Client: What surface does the binder cover on this target, a bacterial mannose-1-phosphate guanylyltransferase?

Consultant: A patch of helices and neighbouring loops, with both hydrophobic and charged side chains. All structures here are models, and the binding outcomes are predicted from them, not measured.

Client: Here is the target: MKRNPDVYAVIMAGGGGTRFWPWSRERRPKQVLPILSPRTMIRETVDRIQPLIPPEKILIVTSRSQARQLHCQVPRLPTENLLLEPEGKNTAPCLGLAAVHVQKMNPEAVLIVLPADHSIRAPEKFLRTLQRAAEFASREKYLITLGIPPTGPETGYGYIQKGPLLGRVRETEVFRAKAFREKPTLQKAKAYLRRGDYLWNSGMFIWRVGVFLEALEKCLPEIHRNMQELKISMGKRREQKVLEKVYSRCPSISVDHGVMEKAPNVALIEARFGWSDVGSWAALWNLWPRDPGGNVCIQGGESKIFTLDSSGCVVRGEKGLIAVLGLKDTVVVEAGDAILVCPRDRAQGVRRVLQELEQRGWRKYL

And the starting 71-residue minibinder: MRRVRELAERLERFRDSENDIAYSAAKNLLEAIERGEREYAEFLREFMREMIDSIEDPEFRRLAEEILRLR

Each mutant is made from the working design, the best binder so far, and compared with it. Take Ile21→Glu with Tyr40→Leu, in binder helices 2 and 3, where neither original residue has a steady target contact. Is predicted binding stronger or weaker?

Consultant: Much weaker. The mutant has no reliable placement on the target, and neither mutation can be blamed separately.

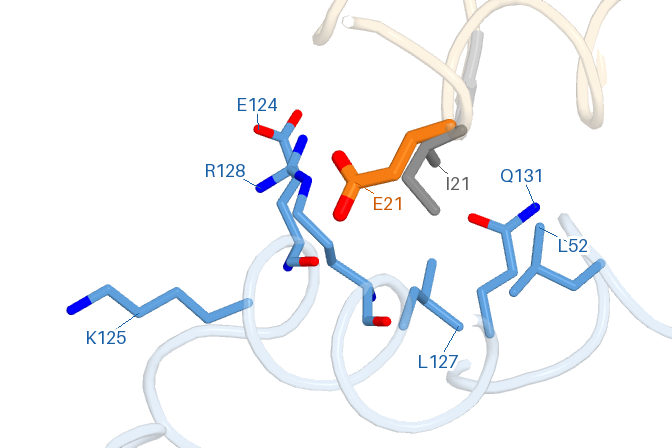
Ile21→Glu overlaid on the earlier pose near target Leu127 and Arg128, with the old side chain gray, the new one orange and target residues blue. Here and below, any dashes link polar atoms that lie close in one sampled model; the text goes by what most predictions agree on, which may be fewer bonds.

Client: Tyr40→Asn alone, replacing that same unengaged ring: good idea or bad for binding?

Consultant: Bad; predicted binding drops sharply, and no convincing pose emerges. A large aromatic side chain may matter here, though the starting contacts don't show why.

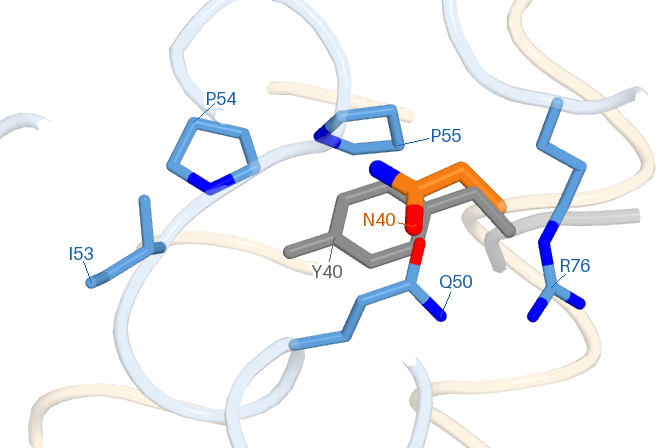
Tyr40→Asn near target Gln50, Pro54 and Pro55.

Client: Ser24 in helix 2 also lacks a steady contact. Does Ser24→Ala with Tyr40→Phe favour or disfavour binding?

Consultant: The pair is predicted to disfavour it. Each mutation removes a hydroxyl, but with the pose uncertain, I can't say which loss matters.

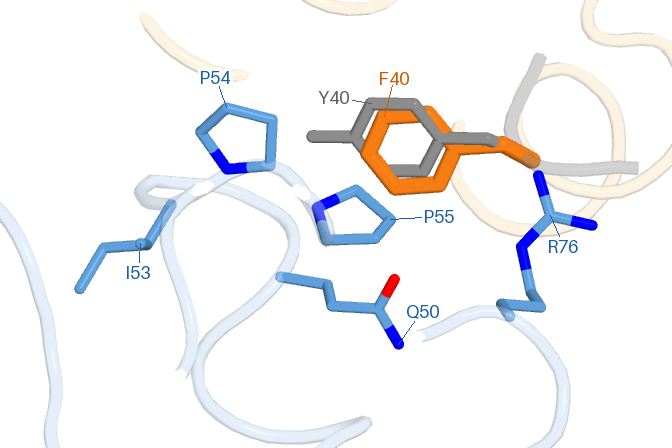
Tyr40→Phe near target Gln50, Pro54 and Pro55.

Client: Do Asn28→Met in helix 2 and Leu44→Ser in helix 3 reduce affinity? Neither original residue consistently touches the target.

Consultant: Yes, expected affinity falls a long way. The mutant finds no dependable pose, so contacts offer no explanation.

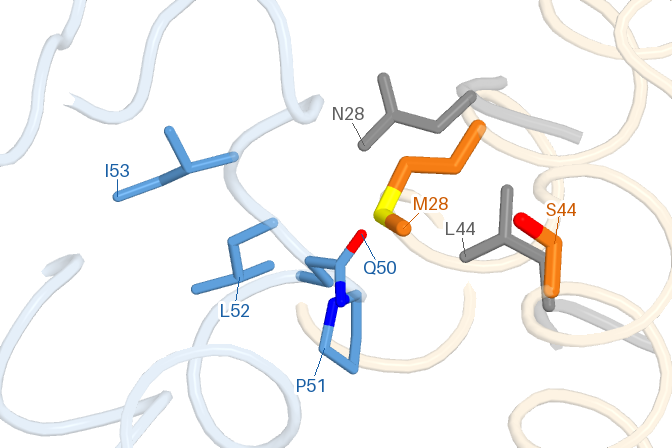
Asn28→Met and Leu44→Ser overlaid on the earlier pose near target Pro51 and Leu52.

Client: For Asn28→Arg alone, again with no steady contact beforehand, which word fits: stronger or weaker?

Consultant: Weaker, by a wide predicted margin, and without a settled pose. Arginine and methionine are both longer than asparagine, so space may be tight, although methionine comes with a second mutation.

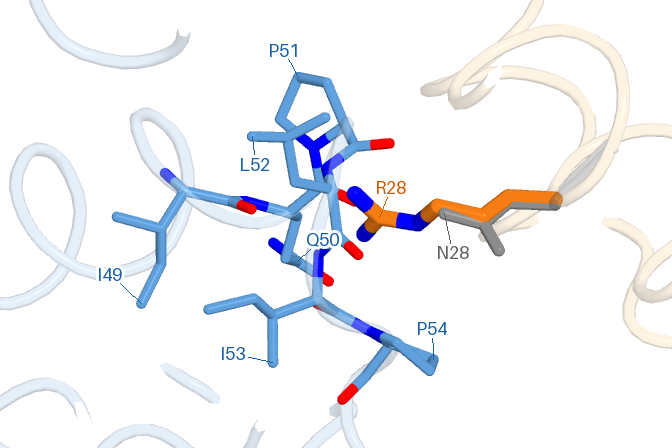
Asn28→Arg overlaid on the earlier pose near target Pro51, Leu52 and Ile53.

Client: Asp20→Ala with Ile21→Lys changes two helix 2 neighbours that have no firm contacts. Good idea or bad?

Consultant: Bad; modelled binding drops steeply and the placement is unreliable. Losing an acid and adding a base makes the binder more positive, which might suit the target's nearby arginines poorly. The starting sequence remains the working design.

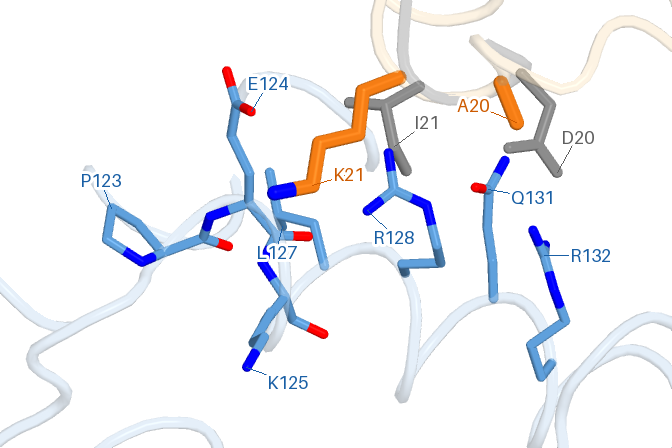
Asp20→Ala and Ile21→Lys overlaid on the earlier pose near target Leu127, Arg128 and Arg132.

Client: Comment on Ser24→Ile, at that serine with no steady partner. Does it favour or disfavour binding?

Consultant: It strongly favours predicted binding. Ile24 packs against target Leu52 and Gln131, the pose shifts, and binder Glu39 comes to rest against target Arg76. A branched hydrophobic side chain probably anchors helix 2 by covering a surface that serine or alanine is too small to reach. This becomes the working design.

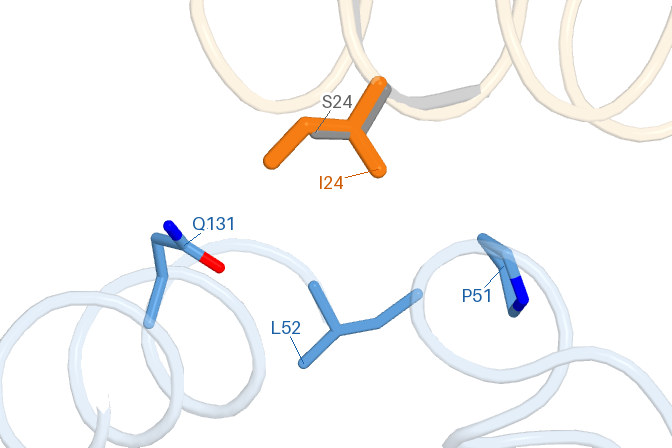
Ser24→Ile beside target Pro51, Leu52 and Gln131.

Client: In this design, binder loop residue Glu18 grazes target Arg170. Binder Tyr40 hydrogen-bonds to the backbone of target Gln50 and packs against that residue, Pro54 and Pro55. Does Glu18→Asp with Tyr40→Glu reduce affinity?

Consultant: Yes, greatly, in the prediction, and no clear pose remains. Glutamate is probably a poor substitute for a ring lying against prolines, though Asp18 may contribute.

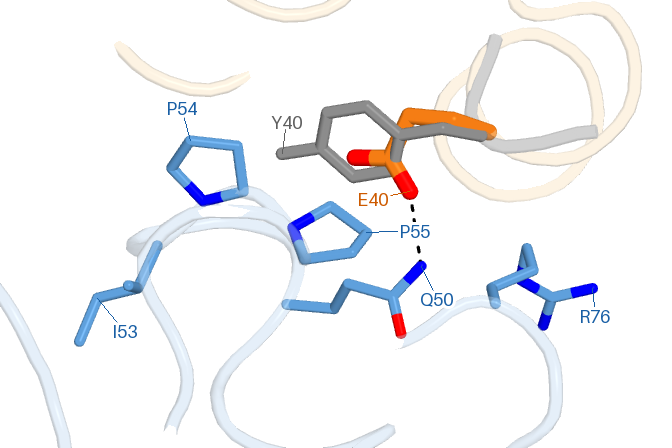
Tyr40→Glu near target Gln50, Pro54 and Pro55.

Client: Binder Ile21 now packs against target Leu127 and Arg128, while binder Ser54, in helix 3, has no steady contact. With Ile21→Val and Ser54→His, is binding stronger or weaker?

Consultant: Stronger, as modelled. Val21 keeps both contacts, and His54 packs against target Glu124 and hydrogen-bonds to it. Elsewhere, binder Asp16 gains a backbone hydrogen bond with target Arg170, and binder Leu44 meets target Pro51. However, binder Asp20 sits near the like-charged target Glu135, and binder Glu39 loses its packing on target Arg76. Histidine's longer reach plausibly helps, but its effect can't be separated from valine's. Both carry forward.

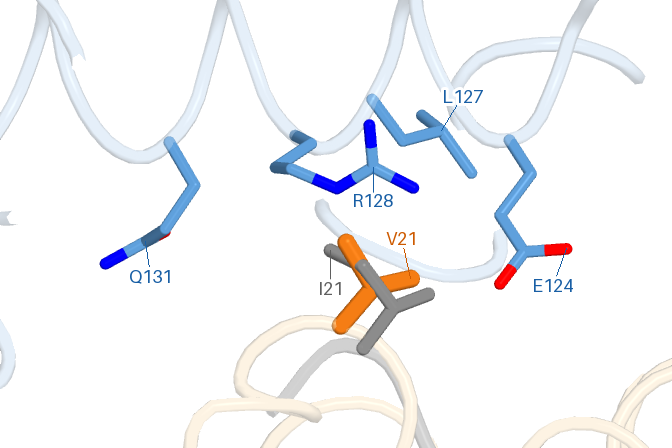
Ile21→Val beside target Glu124, Leu127 and Arg128.

Client: Binder Glu39 in helix 3 now only brushes target Arg76, and binder Leu68 in helix 4 has no regular partner. Are Glu39→Asp and Leu68→Val a good idea or bad?

Consultant: Good; predicted affinity rises. Asp39 forms a salt bridge with target Arg76, which binder Tyr40 now packs against too. Val68 makes no steady contact. The shorter acid may position its charge better, though the gain belongs to the pair. Both join the working design.

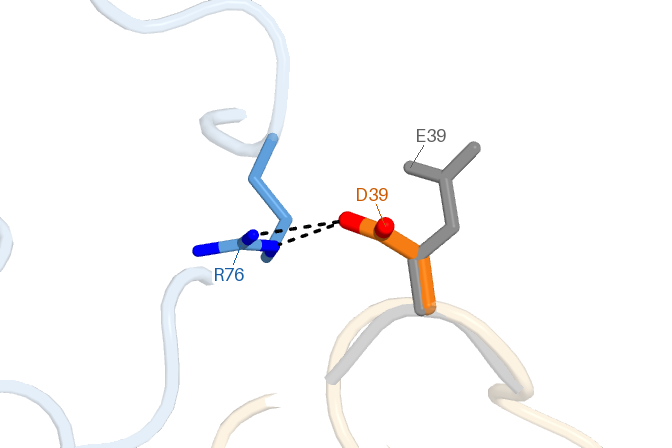
Glu39→Asp beside target Arg76.

Client: Binder Phe47 in helix 3 rests against target Pro51 and Leu127. Would Phe47→Tyr favour or disfavour binding?

Consultant: It is expected to disfavour it. Tyr47 keeps target Pro51 and gains packing and a hydrogen bond with Glu124, but leaves Leu127. The binder also loses its Asp16 backbone bond, Asp39 salt bridge and Leu44 packing. Accommodating the hydroxyl may nudge the binder out of position, costing more than one hydrogen bond repays.

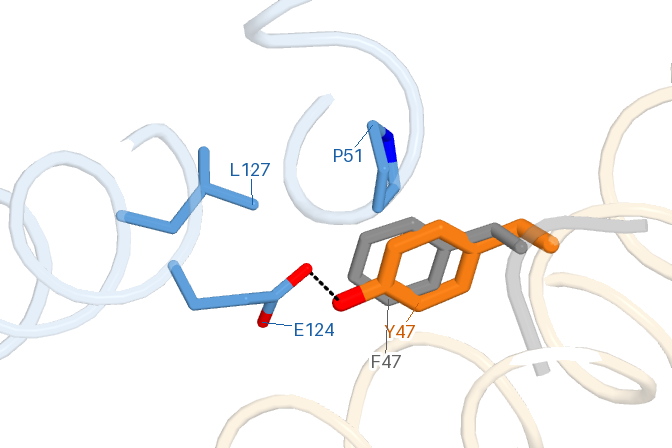
Phe47→Tyr beside target Pro51, Glu124 and Leu127.

Client: Binder Ile24 packs against target Leu52. Binder Tyr40 keeps its backbone bond to target Gln50 and its packing there and on Pro54, Pro55 and Arg76. Does Ile24→Arg with Tyr40→Thr reduce affinity?

Consultant: Yes, computed affinity falls sharply, with no trustworthy pose. A charge replaces the hydrophobic anchor and a small side chain replaces the ring; either could be responsible.

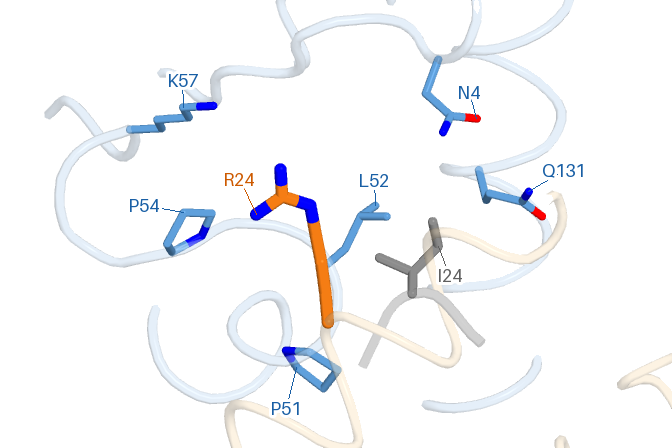
Ile24→Arg near target Pro51, Leu52 and Gln131.

Client: Binder Asn19 lies in a loop without a lasting target contact. Does Asn19→Glu make binding stronger or weaker?

Consultant: Neither; the predictions are about equal. Glu19 finds no partner either, which probably explains why the charge matters little. The working design keeps asparagine.

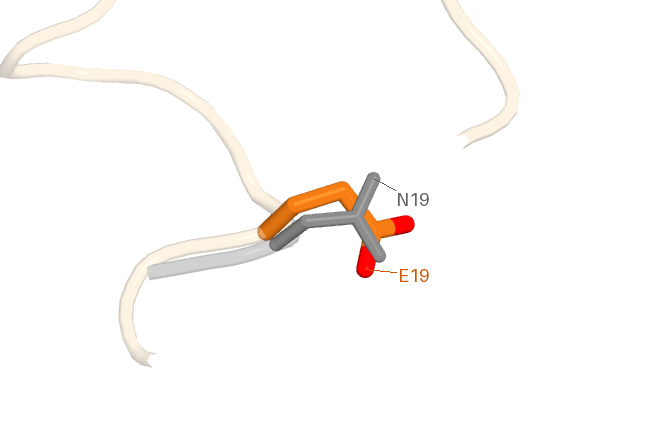
Asn19→Glu, with no target residue close enough to draw.

Client: Binder Glu12 in helix 1 has no steady contact. Binder Asp20 forms salt bridges with target Arg132 and Arg170, packs against the latter and lies near Glu135. Glu12→Asp with Asp20→Glu: good idea or bad?

Consultant: Neither, really; predicted binding holds steady. Asp12 stays unengaged. Glu20 keeps both bridges and the Arg170 packing and adds packing on target Arg128, while binder His54 loses its packing on target Glu124. Charge seems to matter more than length at position 20. Neither mutation is kept.

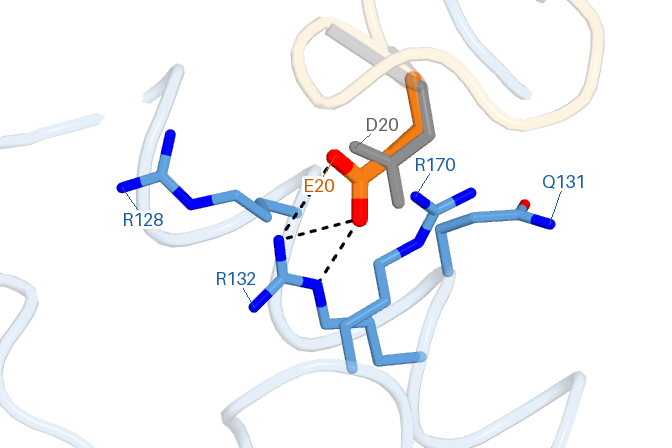
Asp20→Glu beside target Arg128, Arg132 and Arg170.

Client: Which design is best overall?

Consultant: The one carrying Ile21→Val, Ser24→Ile, Glu39→Asp, Ser54→His and Leu68→Val. It has a confidently modelled interface and is predicted to bind far better than the start.

Its sequence is: MRRVRELAERLERFRDSENDVAYIAAKNLLEAIERGERDYAEFLREFMREMIDHIEDPEFRRLAEEIVRLR

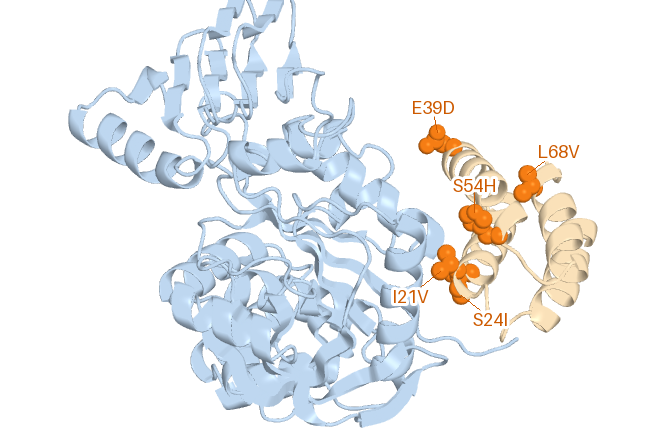
The final complex, with the target pale blue, the binder pale orange and side chains that differ from the start as orange spheres.

Client: So what does this target want from a binder?

Consultant: The predictions favour a hydrophobic centre with polar partners around it. The clearest single gain is isoleucine at binder position 24, against target Leu52. Binder Val21 covers target Leu127 and Arg128, binder Phe43, Leu44 and Phe47 gather around target Pro51, and binder Tyr40 spans target Gln50, Pro54 and Pro55. Binder Asn28 hydrogen-bonds to the target backbone at Pro51 and Leu52.

Around that centre, the models favour acids facing target arginines: aspartate or glutamate at binder position 20 for Arg132 and Arg170, and aspartate at 39 for Arg76. Binder Arg35 pairs with target Glu56, and binder His54 with target Glu124.

They disfavour a hydroxyl on the ring at binder position 47, arginine at 28 and asparagine at 40. Other replacements of Tyr40, and charges at 21 or 24, also look unwise, although that evidence comes only from double mutants.